# Tuning a minibinder against a Shewanella STAS/SEC14 domain-containing protein

The binder covers a largely helical surface of a STAS/SEC14 domain-containing protein from Shewanella. Nonpolar side chains lie among several acidic ones there, and a loop adjoins the helices.

Target sequence: MVSLSFGCTINHLDSNIAEVIVDSGVELSIEMVEELDNYLKGFYPHDFALLVNKKNKYTYTYEAQLCLASLEHQRALAILYHDLQNEHIPPLLSQRVALDNINVKIFPATKLGQNSAINWLKDILSKTA

Starting minibinder, 63 residues: MSKRERQIKRLFRFLYRKGAPDLKKKGSFSKFIRAAIVAKEYLRKGYPVSEVKRIARKILNSN

Predicted structure:
Amino acid sequence: MVSLSFGCTINHLDSNIAEVIVDSGVELSIEMVEELDNYLKGFYPHDFALLVNKKNKYTYTYEAQLCLASLEHQRALAILYHDLQNEHIPPLLSQRVALDNINVKIFPATKLGQNSAINWLKDILSKTA
Amino acid sequence: MSKRERQIKRLFRFLYRKGAPDLKKKGSFSKFIRAAIVAKEYLRKGYPVSEVKRIARKILNSN
Repeated sequence: MVSLSFGCTINHLDSNIAEVIVDSGVELSIEMVEELDNYLKGFYPHDFALLVNKKNKYTYTYEAQLCLASLEHQRALAILYHDLQNEHIPPLLSQRVALDNINVKIFPATKLGQNSAINWLKDILSKTA
Repeated sequence: MSKRERQIKRLFRFLYRKGAPDLKKKGSFSKFIRAAIVAKEYLRKGYPVSEVKRIARKILNSN
């Protein structure tokens, strides 16, 4: 478990999977995305995947949304939603999924949902080109 | 939304169109995010948008 100074906790779940939990009230900026990218690419020099656990409520700047799910060597992003209201996938991320062929999928933050997310991430990573 | 926020939004749409990260190309994301951060900083310092775009494009085209 590692905490970045801007209010982000990283849990290494597997050799190629990291869980990210952003603190409540954070507005994720492009500078924070760069910090996250620098940390993860130093730890995962090859293909990896992210499990974003939306346990806490936080927001994104417009420019940060353009960079989501695009980290160096990142192959997939699974998102765990704890509150199933309609505000889960940022609109720009949905647009990028269609345009940039990005592997992004949402799962409920239940035990079964988390297991499904991890299995889906492993499946994507096993299909490396 | 403030004038400045709209200006930043338009800048980033421009940058993304000109240098969208190619996930298959090593270093592509790092170059894009550095160009975007520098552009945002210059814009916040009051440089004209045309100058900010030129600076960012130089970074995107470096290497």

All structures and binding effects described here are computed, and none has been measured.

At the start, the binder's first helix lies against target residues including Y62, L66 and R96. Its second helix covers the region around target I30, E34 and C67, and the connecting loop meets target S70 through E72. Each candidate is made from the best design so far, the incumbent, and compared with it. Mutations are always in the binder.

## Candidate 1: K26I and I33T

K26, in the first helix, only grazes target E72, whereas I33, in the second, packs against target I30, V33, E34 and C67. With K26I and I33T together, the design is predicted to bind worse.

No reliable bound arrangement emerges. A small, polar threonine may cover this mostly nonpolar patch poorly, but the effects of the two mutations cannot be separated.

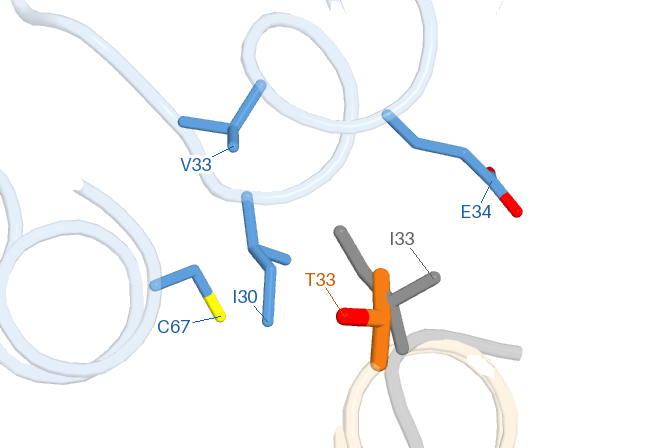
I33T, with the old side chain in gray, the new one in orange, and target I30, V33, E34 and C67 in blue. These views use one predicted model apiece and draw its polar contacts as dashes; the text counts only contacts that most of the models share.

## Candidate 2: K9R and S30K

K9R changes a first-helix lysine resting on target Y62, and S30K replaces a second-helix serine hydrogen-bonded to target K41. The pair comes out behind in the prediction.

R9 stays on Y62. K30 forms a salt bridge with target D37 and a hydrogen bond to target N38, but lies near the positive K41, while binder F12 loses target I30 and L66. Repulsion and lost packing may outweigh the new bonds.

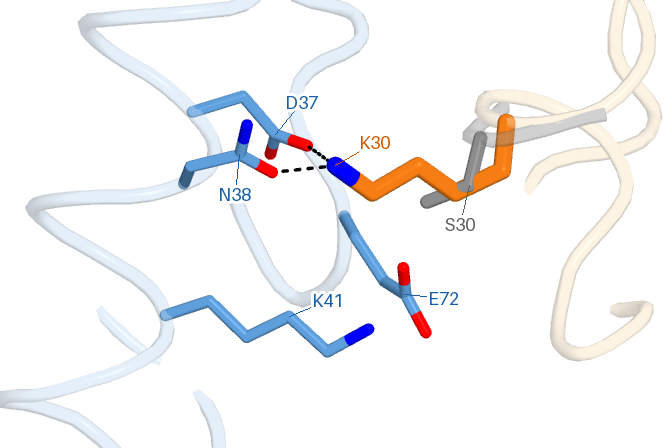
S30K beside target D37, N38, K41 and E72.

## Candidate 3: K9F

K9F puts an aromatic ring in place of the lysine on target Y62. The mutation is predicted to diminish binding.

F9 still touches Y62, and binder I37 loses contact with target E31. These changes do not clearly explain the result.

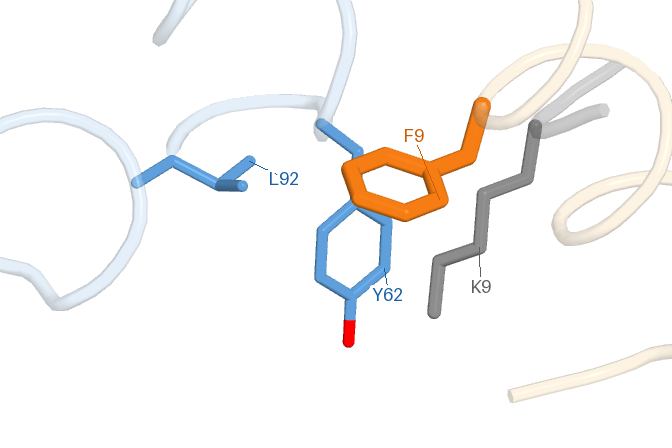
K9F with target Y62 and L92.

## Candidate 4: Y16D

Y16, in the first helix, lies against target L66 and R96 and hydrogen-bonds to R96 and D100. Replacing it with aspartate is computed to be unfavorable.

The binder can no longer be placed with confidence. Aspartate probably lacks the reach of the ring, and its charge may repel target D100.

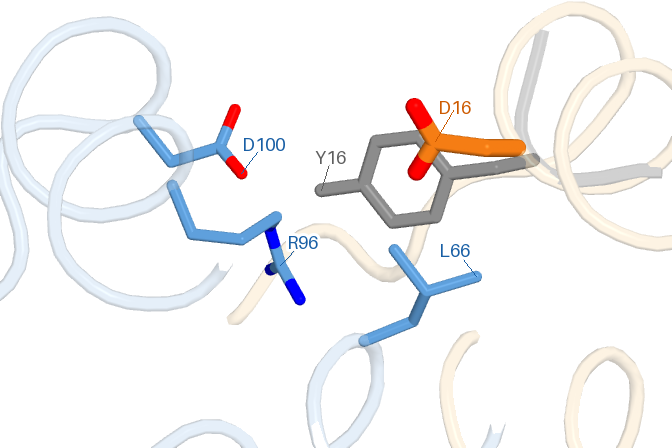
Y16D near target L66, R96 and D100.

## Candidate 5: F32M

F32M exchanges a second-helix ring that touches target C67 for a flexible methionine. This candidate is predicted to bind better and becomes the incumbent.

M32 has no steady target contact, but the interface nearby rearranges. Binder K24 now meets target D100, and binder S28 packs against and hydrogen-bonds to target E72. Binder L23, G27 and F29 lose contacts with target S70, E72 and D37, respectively. The benefit may be indirect, with methionine letting the loop settle differently.

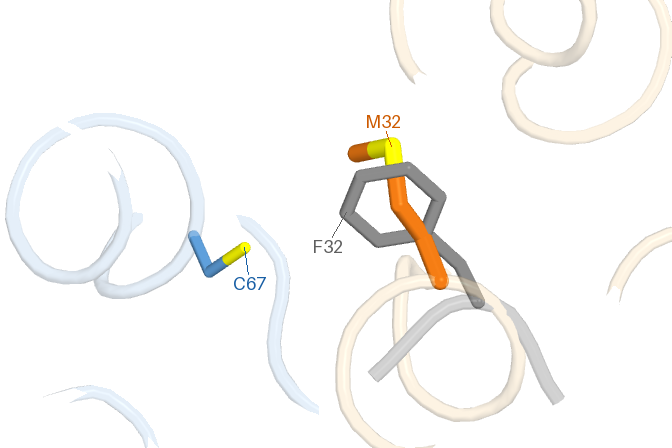
F32M next to target C67.

## Candidate 6: K24R

In the new incumbent, first-helix K24 touches target D100 and hydrogen-bonds to the backbone of target L99. K24R is predicted to boost binding, and it is carried forward with F32M.

R24 gives up the backbone bond but forms a salt bridge with D100, against which binder Y16 now also packs. Arginine's broad guanidinium group pairs well with a carboxylate, which likely explains the gain.

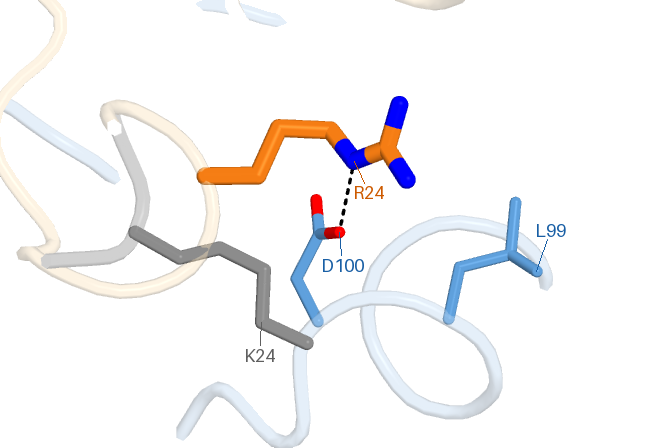
K24R with target L99 and D100.

## Candidate 7: S30K

S30 now hydrogen-bonds to target D37, and this time S30K is made alone. The candidate falls far behind in the prediction.

There is no dependable model of the complex. A long, positive side chain may be hard to accommodate near target K41, as candidate 2 also suggests.

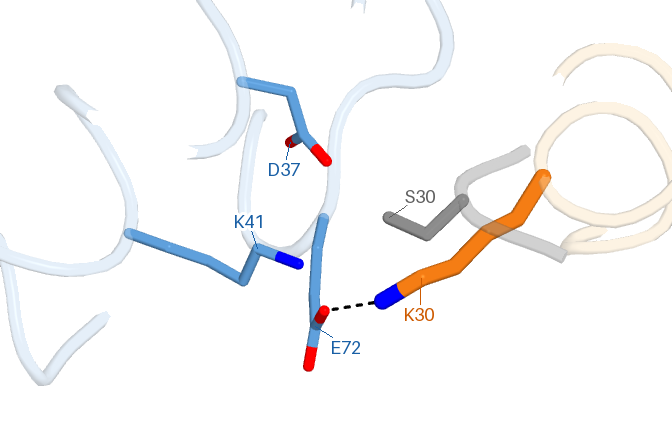
S30K alongside target D37, K41 and E72.

## Candidate 8: A20K

A20K lengthens a first-helix alanine that has no lasting contact with the target. It is computed to be strongly unfavorable.

The binder's position becomes uncertain, and the contacts offer no explanation. One possibility is that lysine crowds the binder's own fold.

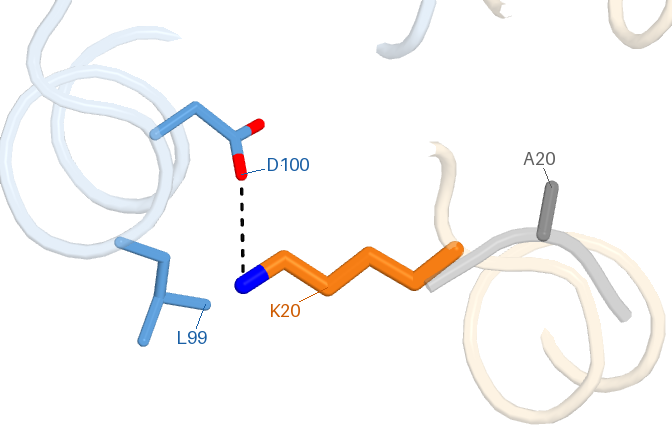
A20K with target L99 and D100.

## Candidate 9: A20K and F29L

Here A20K is joined by F29L in the loop. Unlike A20, F29 engages the target, packing against C67, S70 and R96 and sharing a backbone hydrogen bond with S70. The combination is predicted to bind far worse.

Again no clear binding mode appears. Since A20K alone also fares badly, this says little about leucine.

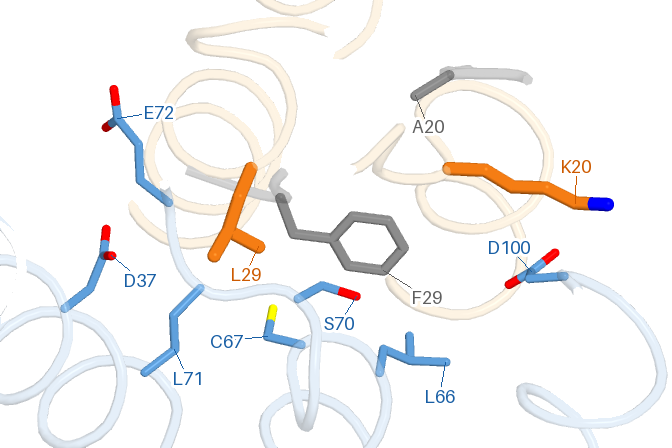
F29L and A20K amid target residues including L66, C67, S70 and D100.

## Candidate 10: I37K

I37, in the second helix, rests on target I30, E31 and E34. I37K is predicted to diminish binding greatly.

No trustworthy placement results. Although lysine complements the glutamates in charge, it probably cannot replace isoleucine's packing against I30.

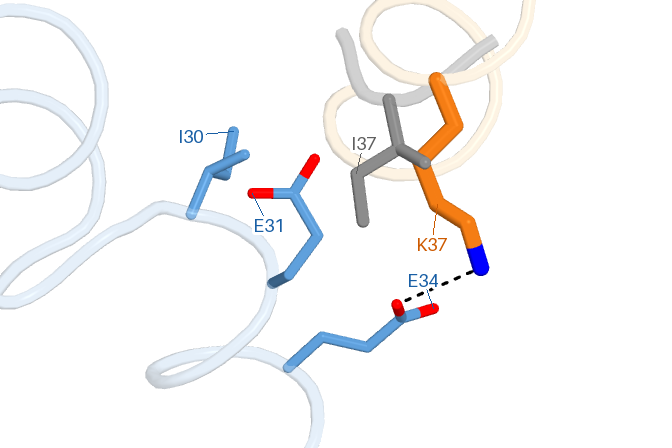
I37K facing target I30, E31 and E34.

## Candidate 11: I33N

I33N introduces an amide where isoleucine contacts target I30, E34 and C67. The prediction puts it far behind the incumbent.

The bound structure is left unresolved. This single mutation supports the inference that position 33 needs a nonpolar side chain, since burying an amide without hydrogen-bond partners is costly.

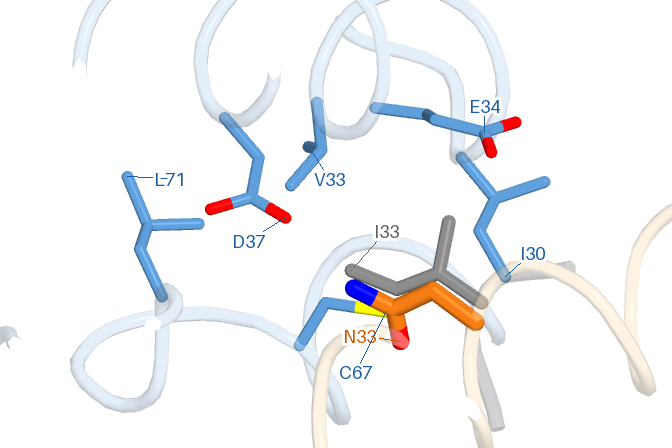
I33N among target I30, V33, E34, D37, C67 and L71.

## Candidate 12: R34N and I37H

In the second helix, R34 forms a salt bridge with target E34, and I37 covers target I30, E31 and E34. Together, R34N and I37H are computed to be highly unfavorable.

The binder finds no convincing position. Loss of the charge pair, loss of aliphatic packing, or both could be responsible.

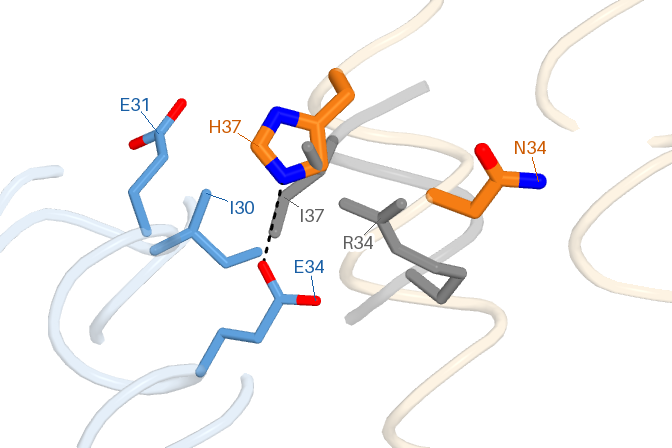
I37H and R34N with target I30, E31 and E34.

## Candidate 13: R13D and F29L

R13D reverses a first-helix charge that just brushes target Y62, while F29L removes the ring lying on target C67, S70 and R96. This design is predicted to bind worse.

D13 packs against and hydrogen-bonds to Y62. L29 keeps the C67 and S70 contacts, including the backbone bond, but misses R96. Binder Y16 and K40 also stop packing against target D100 and E31, respectively. Leucine's shorter reach may contribute, though R13D could too.

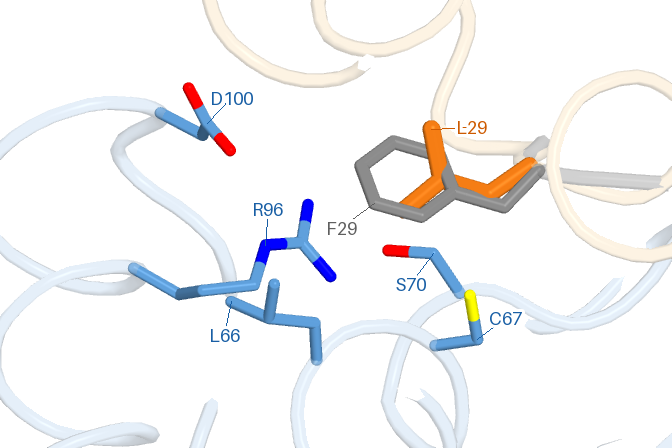
F29L beside target L66, C67, S70, R96 and D100.

## Candidate 14: K9R and A36I

K9R again replaces the lysine on target Y62, and A36I enlarges a second-helix alanine that scarcely reaches target I30. The pair comes out far ahead in the prediction, joining F32M and K24R in the incumbent.

R9 remains on Y62, while I36 packs against target I30 and E63. Binder I8 gains contact with E63 and binder R24 hydrogen-bonds to the target L99 backbone, although binder K40 loses its packing on target E31. Filling space beside I30 is a plausible cause, but neither mutation is tested alone.

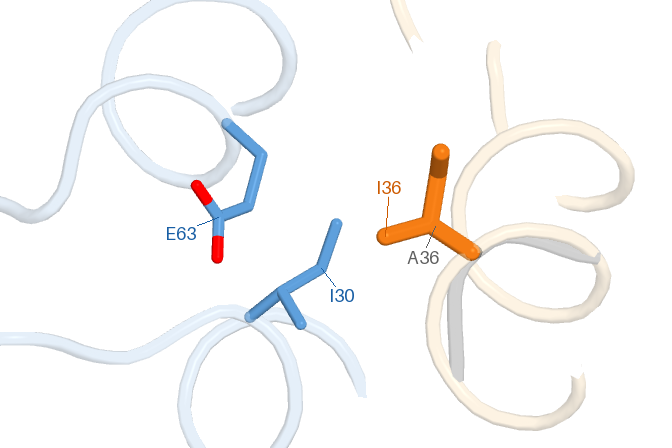
A36I with target I30 and E63.

## Candidate 15: I37K

With I36 now next door, I37K again replaces the isoleucine on target I30, E31 and E34. The candidate is predicted to bind far worse.

K37 touches E34 and forms a salt bridge with it, but leaves I30 and E31, and the binder shifts. Binder R13 and Y16 gain contacts, while I8 loses target E63 and F12 loses target L66 and C67. The charge pair apparently cannot repay the lost packing.

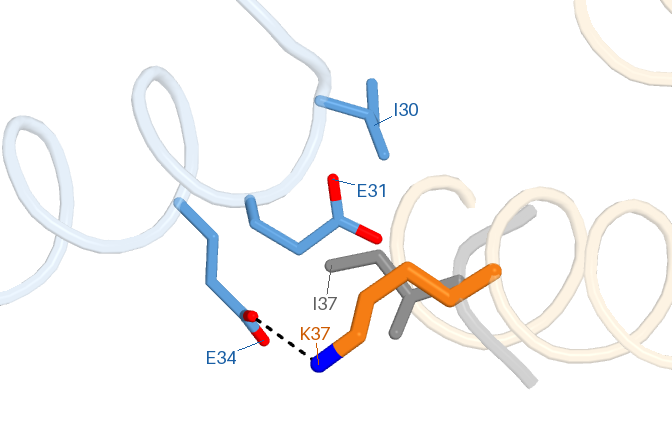
I37K alongside target I30, E31 and E34.

## Candidate 16: F29L

F29L is now made alone, at the loop position that contacts target C67, S70 and R96. It is predicted to diminish binding sharply, so the incumbent stands.

The complex cannot be modelled reliably. Leucine can occupy this site, as in candidate 13, but probably fills it less well than the larger, flat ring.

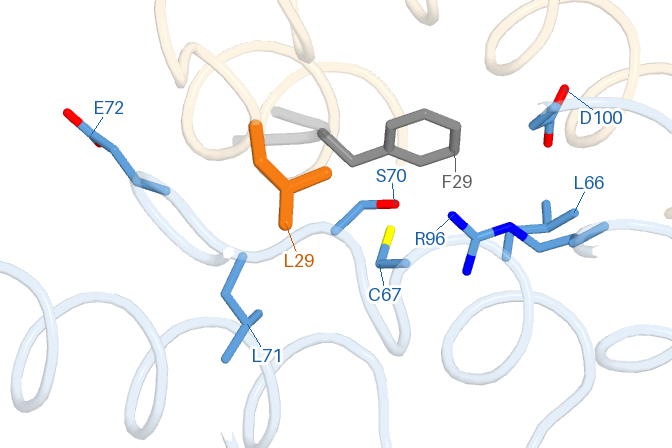
F29L among target residues including C67, S70 and R96.

## The final design: K9R, K24R, F32M and A36I

Candidate 14 is the best design overall. It is predicted to bind far better than the start, and its interface is modelled with confidence.

Final sequence: MSKRERQIRRLFRFLYRKGAPDLRKKGSFSKMIRAIIVAKEYLRKGYPVSEVKRIARKILNSN

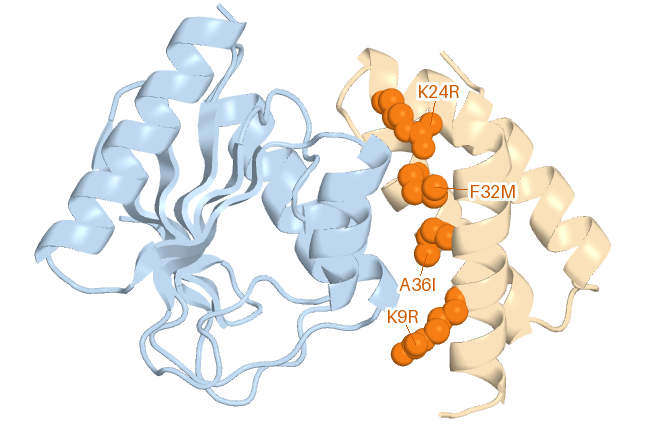
The final complex, with the target in pale blue, the binder in pale orange, and the side chains changed from the start as orange spheres.

## What this target wants from a binder

The predictions favor branched, nonpolar side chains around target I30, supplied by binder I33, I36 and I37, although the evidence for I36 comes only together with R9. They also favor aromatic residues at binder position 29, against target C67, S70 and R96, and at position 16, beside target D100. Binder F12 spans target Y62, E63, L66 and C67, but is never varied.

Around this packing, the favored design has R24 paired with target D100, R9 resting on target Y62, and a small serine at position 30 bonded to target D37 and E72. Binder R34 and K40 form salt bridges with target E34 and E31, respectively. Methionine is preferred to phenylalanine at binder position 32, even without a steady contact.

The predictions argue against polar replacements at binder positions 33 and 37, lysine at 20 or 30, aspartate at 16, phenylalanine at 9 and leucine at 29. On this acidic surface, a new salt bridge is expected to help where it leaves the nonpolar packing intact.